Target, flagellar protein FliT from Gammaproteobacteria: MEQLNLVSTTSSQLSDLLDREFAALEAKSFEEVEELQNIKFSLMQDLQSGWDLLKQDDKLDQQIIDELTHKLEMCKEQHLRNSVLLNKQMEITRNLLNAITQKTSANASVYDKLGKMT

Starting nanobody, numbered sequentially along its chain: EVQLVESGGGLVQAGGSLRLFCAASGFTVSKYFMAWLRQAPGKRREWVADITPRGSTFYADSVKDRFTISRDNAKNTVSLQMNSLKPEDTAIYFCARSAEGLSPKSFFGEEGYKYWGQGTQVTVSS

Structure prediction before any mutation:
Amino acid sequence: MEQLNLVSTTSSQLSDLLDREFAALEAKSFEEVEELQNIKFSLMQDLQSGWDLLKQDDKLDQQIIDELTHKLEMCKEQHLRNSVLLNKQMEITRNLLNAITQKTSANASVYDKLGKMT
Amino acid sequence: EVQLVESGGGLVQAGGSLRLFCAASGFTVSKYFMAWLRQAPGKRREWVADITPRGSTFYADSVKDRFTISRDNAKNTVSLQMNSLKPEDTAIYFCARSAEGLSPKSFFGEEGYKYWGQGTQVTVSS
Repeated sequence: MEQLNLVSTTSSQLSDLLDREFAALEAKSFEEVEELQNIKFSLMQDLQSGWDLLKQDDKLDQQIIDELTHKLEMCKEQHLRNSVLLNKQMEITRNLLNAITQKTSANASVYDKLGKMT
Repeated sequence: EVQLVESGGGLVQAGGSLRLFCAASGFTVSKYFMAWLRQAPGKRREWVADITPRGSTFYADSVKDRFTISRDNAKNTVSLQMNSLKPEDTAIYFCARSAEGLSPKSFFGEEGYKYWGQGTQVTVSS
């Protein structure tokens, strides 16, 4: 009951956040991407905890469980989409950094900060 | 119980093709995110492709338009068709299945895949 509403709300929040992350990646707003990724990690932890509790409840309607499962699978698909774009943009940034280091280092420090996970 | 067995690796010339297979047992492949990952010598394991429960496919940019992930639900197998192979594709290729449930780690690379095969070596000569 309370857990069902929490999981449903958190799934919707995660889906919305994943679309915001995609837009930020397309706009190359990497500081915003980092902020959104921190929020994403928090939502995913809450979602995992709520989901595990719901799956132990035999009294829940199977149709509701199936609907939540589809929501969560769509969130994972959105995340895969975003991961592909992030990796592509890190490769582009690396190539630009190589070209720019022969001319200036200012842009390199920005991209190094955003690409530190590679 | 849950097992993944890769096959189809080998030595191939650049520009050639290979088809990798992953035979799965102990679960139904269409119920999980199934992936191919690869590890080149001295490098971290790299995600290559994914097929989702709904049948959507996703590819790393480095292999897009050259590799195709697919599954055969009747045979409970996942395959990776690899065309226009390059020496950079040389690696051990692993088949993997997602964990049950969602976790932050399930979204971020190899930690999100709970079950792995032994891997199959692909070597692309120039």

All structures and binding effects were predicted by computation rather than measured.

## Design 1: R54T, F58Q, F107T

The predicted effect of R54T, F58Q and F107T on binding was strongly unfavorable. In the starting binder's CDR2, Arg54 had hydrogen-bonded to target His70 and formed a salt bridge with Glu73, while Phe58 lay against target Glu77 and Leu80. CDR3 Phe107 had covered target Lys76. No reliable pose emerged, and no single mutation could be blamed.

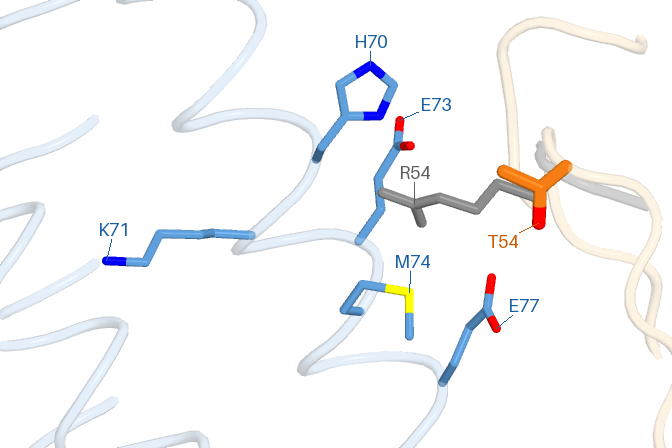
R54T overlaid on the earlier pose, with the old side chain gray, the new one orange, and target residues including His70 and Glu73 blue. Dashes in these pictures mark polar contacts in a single prediction; the description keeps to bonds found in a majority of the models.

## Design 2: R54M, S106P, F108I

The R54M, S106P and F108I form was predicted to perform far worse than the start. It removed Arg54's charge and the CDR3 ring resting against target Met44 and His79, and put proline where Ser106 had grazed target Lys76. The new contacts could not be modelled confidently.

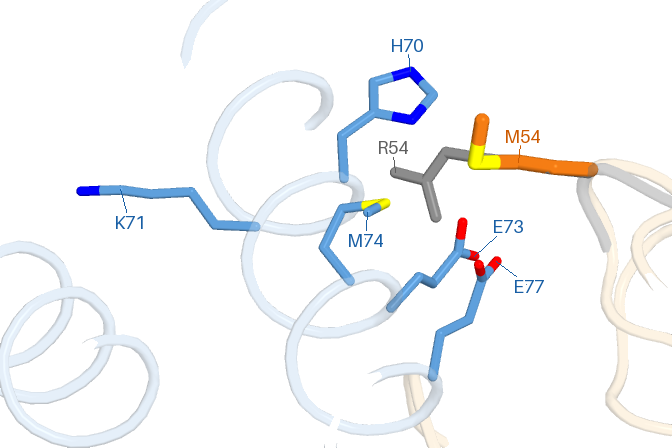
R54M overlaid on the earlier pose, near target His70 and Glu73.

## Design 3: S103V

The S103V variant performed better than the start in the predictions and was carried forward. Both residues at this CDR3 position only brushed target Gln48, so the contacts did not explain the gain.

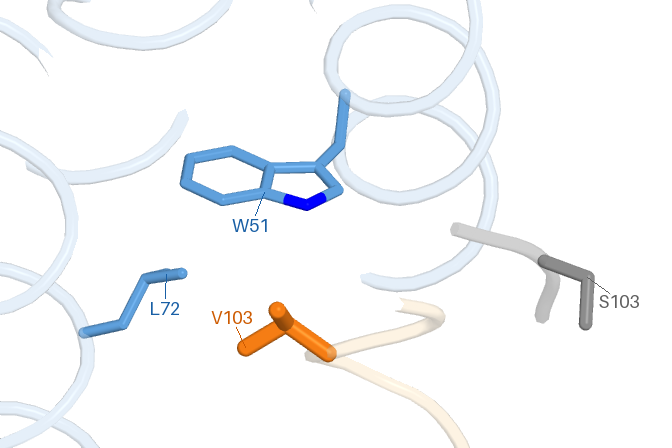
S103V in the new pose, near target Trp51 and Leu72.

## Design 4: F108Y

F108Y was expected to weaken the complex. In the best design so far, Phe108 nestled among target Leu14, Met44, Cys75, Lys76 and His79; tyrosine kept only Met44 and His79. The binder shifted, bringing its Phe33 against target Lys76 and Leu80 but breaking its Asp50 salt bridge. The added hydroxyl probably suited this largely nonpolar pocket poorly.

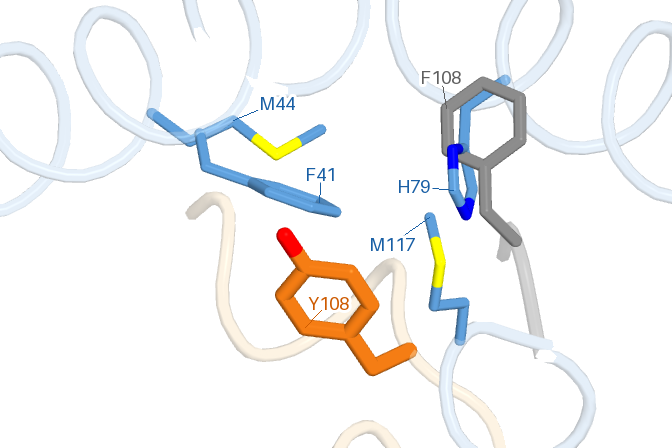
F108Y in the new pose, near target Met44 and His79.

## Design 5: D50E

D50E: a worse predicted binder. Both acids at this CDR2 position formed a salt bridge with target Lys76. The longer glutamate may have fitted less comfortably, but the contacts showed no cause.

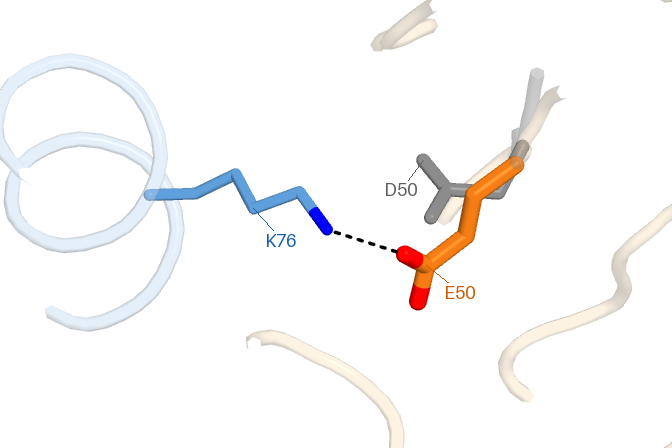
D50E beside target Lys76.

## Design 6: R54H

Versus the best design so far, R54H was predicted to bind far worse. Arginine had stretched along target Asp66, Thr69, His70 and Glu73. Histidine lost His70 and traded the Glu73 salt bridge for a hydrogen bond, while binder Ser56 and Asp61 also lost packing. Shorter and mostly neutral, it probably lacked both reach and charge.

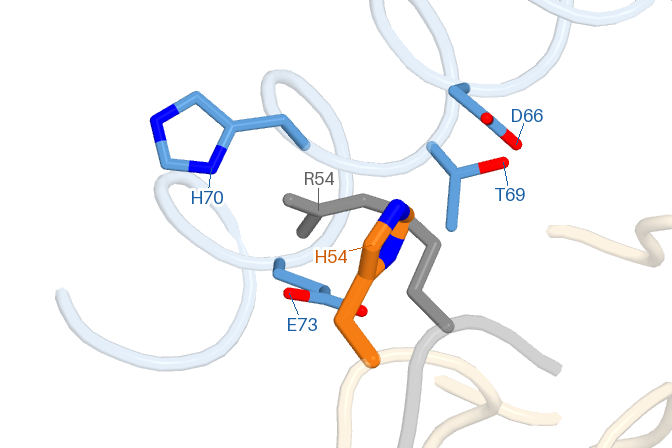
R54H beside target Asp66, Thr69, His70 and Glu73.

## Design 7: V103L, F107I, F108I

The computed effect of V103L, F107I and F108I was strongly unfavorable. Leu103 reached target Trp51, but position 107 lost target Glu73 and a backbone hydrogen bond to Lys76, and Ile108 retained only target Met44 and His79. The isoleucines plausibly covered too little surface, though no mutation was isolated.

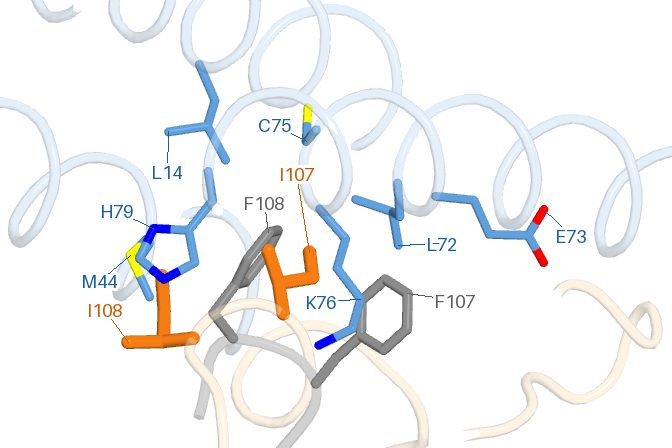
F108I and F107I among target Met44, Leu72, Lys76 and His79.

## Design 8: S56F, G101P, V103T

The S56F, G101P and V103T form was predicted to perform worse than the best design so far. CDR2 position 56 exchanged its hydrogen bond with target Glu73 for packing against Glu77. In CDR3, Pro101 lost glycine's backbone hydrogen bond to target Trp51, which Thr103 now leaned on. The binder shifted, gaining contacts through its Phe33 but losing its Asp50 salt bridge.

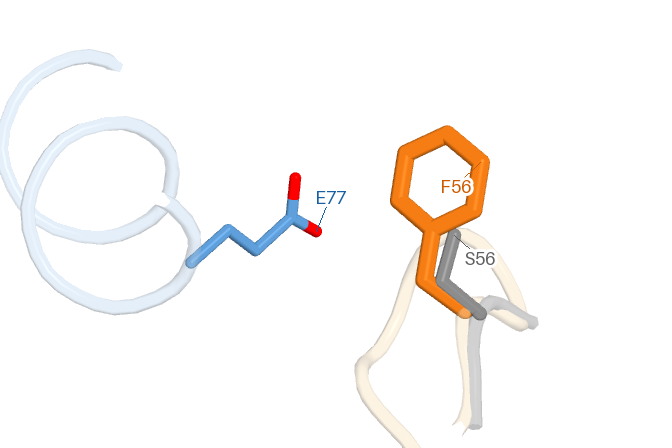
S56F in the new pose, beside target Glu77.

## Design 9: R54L

The R54L variant performed worse than the best design so far in the predictions. Leucine preserved the packing along target Asp66, Thr69, His70 and Glu73, but neither the His70 hydrogen bond nor the Glu73 salt bridge. This suggested that arginine's charged tip mattered beyond its packing.

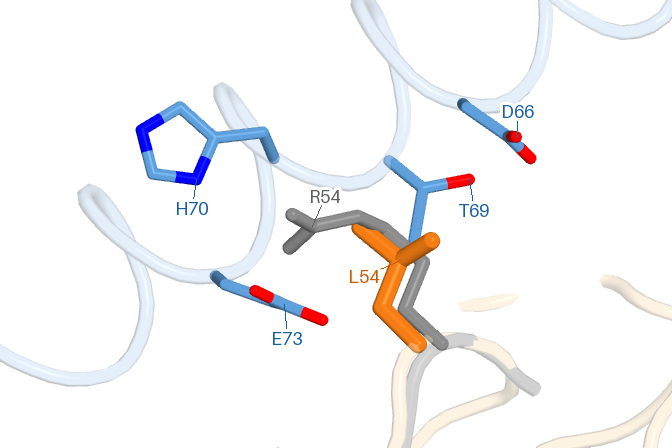
R54L beside target Asp66, Thr69, His70 and Glu73.

## Design 10: E100W

E100W was expected to weaken the complex greatly. Both CDR3 residues scarcely reached target Lys55, and framework Asp61 lost contact with target Val84. Removing a negative charge near lysine may have contributed, but the contacts hardly explained so large a drop.

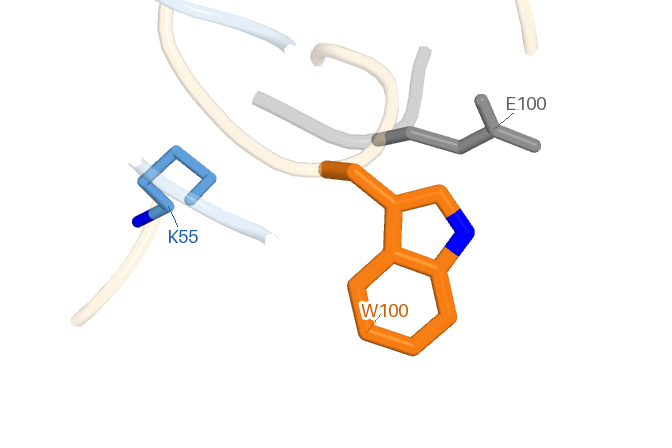
E100W near target Lys55.

## Design 11: S56F

S56F: a far worse predicted binder, with no dependable pose. Serine had hydrogen-bonded to target Glu73, which a bulky, nonpolar ring could not do. The milder loss in design 8 suggested that the accompanying mutations had partly compensated.

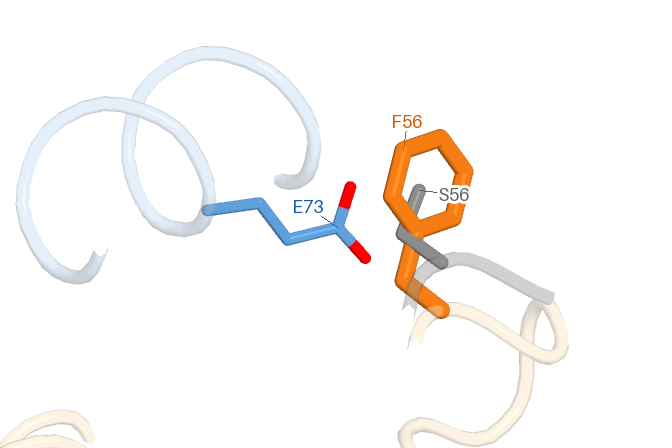
S56F beside target Glu73.

## Design 12: R54W, S56T, K105Q

Versus the best design so far, the combination of R54W, S56T and K105Q was predicted to bind far worse. Binder Arg54 and Ser56 had both held target Glu73, whereas CDR3 Lys105 only skimmed target Gln48. Disruption around Glu73 was plausible, but the new pose was too uncertain to tell.

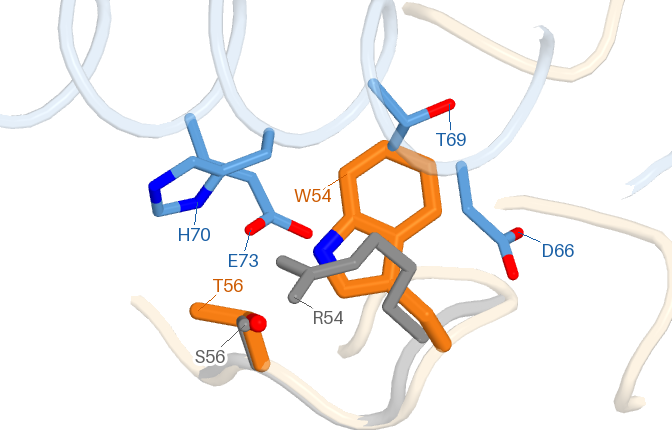
R54W and S56T overlaid on the earlier pose, near target His70 and Glu73.

## Design 13: V103T, P104R, S106N

The predicted effect of V103T, P104R and S106N was strongly unfavorable. Of these CDR3 residues, only Pro104 had made substantial contact, with target Leu47 and Gln48. A long, charged arginine may have suited that patch badly, although it was not tested alone and no trustworthy pose emerged.

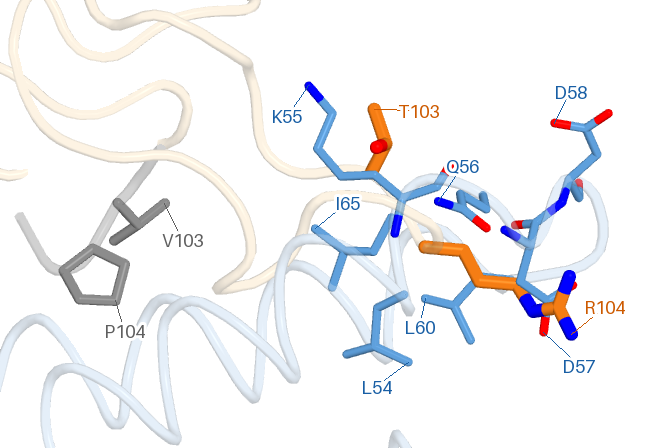
P104R and V103T overlaid on the earlier pose, near target Leu54, Lys55 and Ile65.

## Design 14: L102E, V103T, G109N

The L102E, V103T and G109N form was predicted to perform better than the best design so far, and all three CDR3 mutations were carried forward. Leu102 had rested on target Gln48; Glu102 instead made a hydrogen bond to target Thr69 and a backbone one to Trp51, despite approaching the like-charged Glu73. Thr103 settled against target Trp51, while position 109 still made no lasting contact. The new bonds may have helped, but credit could not be divided.

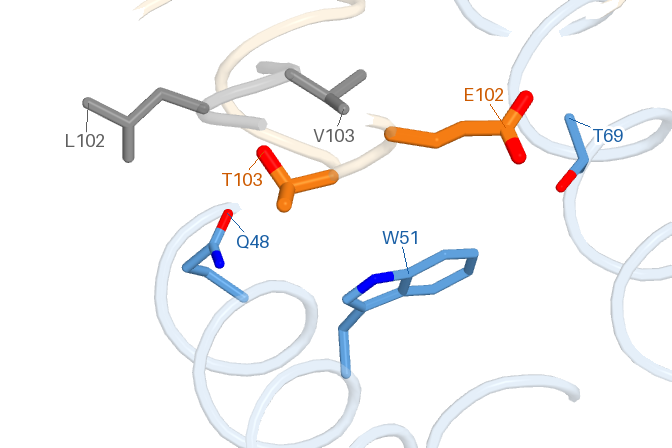
L102E and V103T in the new pose, near target Gln48, Trp51 and Thr69.

## Design 15: P104L

The P104L variant performed better than the best design so far in the predictions and was kept. Both residues contacted target Leu47, Gln48, Trp51 and Leu72, so leucine perhaps filled this mostly hydrophobic patch more fully. The pose also moved: binder Trp47 and Thr52 regained packing against target Lys76 and Glu73, respectively, while Glu102 lost its backbone bond to target Trp51.

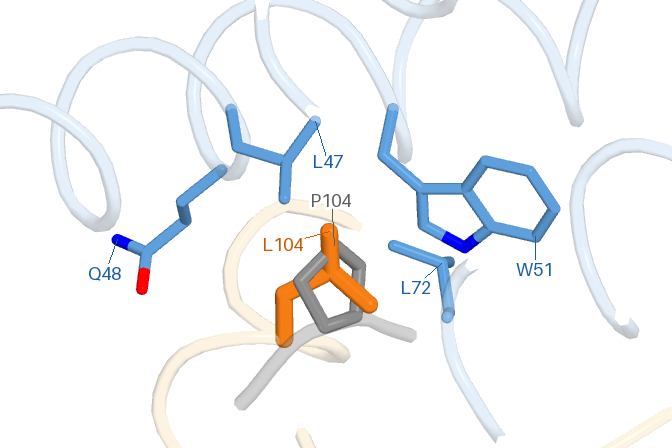
P104L among target Leu47, Gln48, Trp51 and Leu72.

## Design 16: T52N, F107Q, E110V

T52N, F107Q and E110V together were expected to weaken the complex greatly. CDR2 position 52 kept its hydrogen bond to target Glu73 but lost its packing. Gln107 gave up target Leu72 and Glu73, and CDR3 Val110 lost glutamate's salt bridge with target Lys76. Binder Arg54 also lost its bond to target His70. Any of these losses could have contributed.

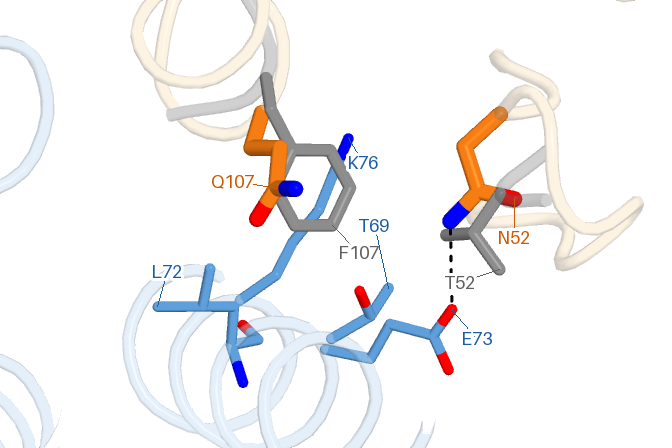
F107Q and T52N near target Leu72, Glu73 and Lys76.

## Design 17: T103V

T103V: about the same predicted binding, so threonine stayed. Thr103 now only grazed target Trp51, and valine lightly touched target Gln48 and Trp51. The hydroxyl appeared dispensable in this background.

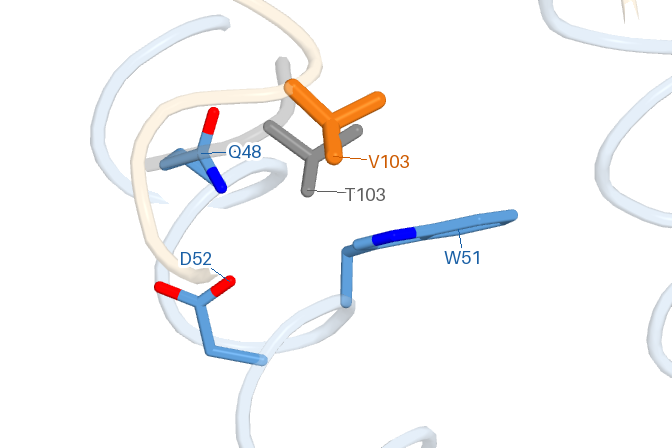
T103V near target Gln48, Trp51 and Asp52.

## What the predictions favored

Design 15 was the best overall, carrying L102E, S103T, P104L and G109N. It was predicted to bind far better than the start, with moderate confidence in its interface.

Final sequence: EVQLVESGGGLVQAGGSLRLFCAASGFTVSKYFMAWLRQAPGKRREWVADITPRGSTFYADSVKDRFTISRDNAKNTVSLQMNSLKPEDTAIYFCARSAEGETLKSFFNEEGYKYWGQGTQVTVSS

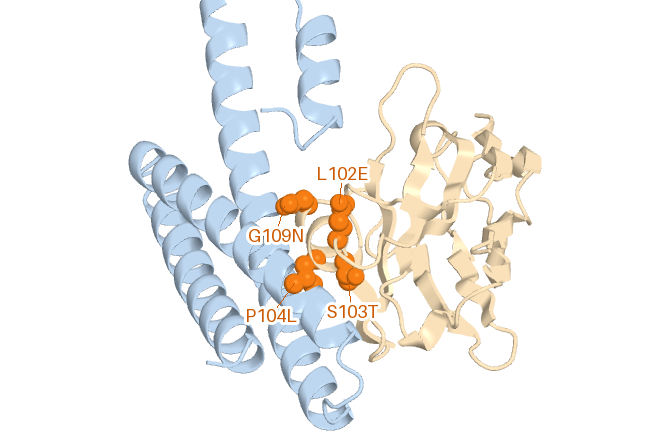
The final complex, with the target pale blue, the binder pale orange and the side chains changed from the start as orange spheres.

The predictions favored hydrophobic CDR3 side chains against FliT's helices: leucine at 104 for the target's Leu47, Trp51 and Leu72, phenylalanine at 107 across its Leu72 and Lys76, and phenylalanine at 108 in its pocket around Leu14 and Met44. At binder position 103, valine outperformed serine, and threonine later matched valine.

The favored interface also gave the target's charges polar partners. Binder Arg54 and the small hydroxyl residues Thr52 and Ser56 surrounded target Glu73, while binder Asp50 and Glu110 paired with target Lys76. The binder's aromatic Trp47 and Phe58 covered target Lys76 and Leu80.

Single mutations argued against glutamate at binder position 50, histidine or leucine at 54, phenylalanine at 56, tryptophan at 100 and tyrosine at 108. Replacing Thr52, Phe58, Phe107 or Glu110, or placing arginine at 104, was tested only alongside other mutations, so the predicted case against each was less certain.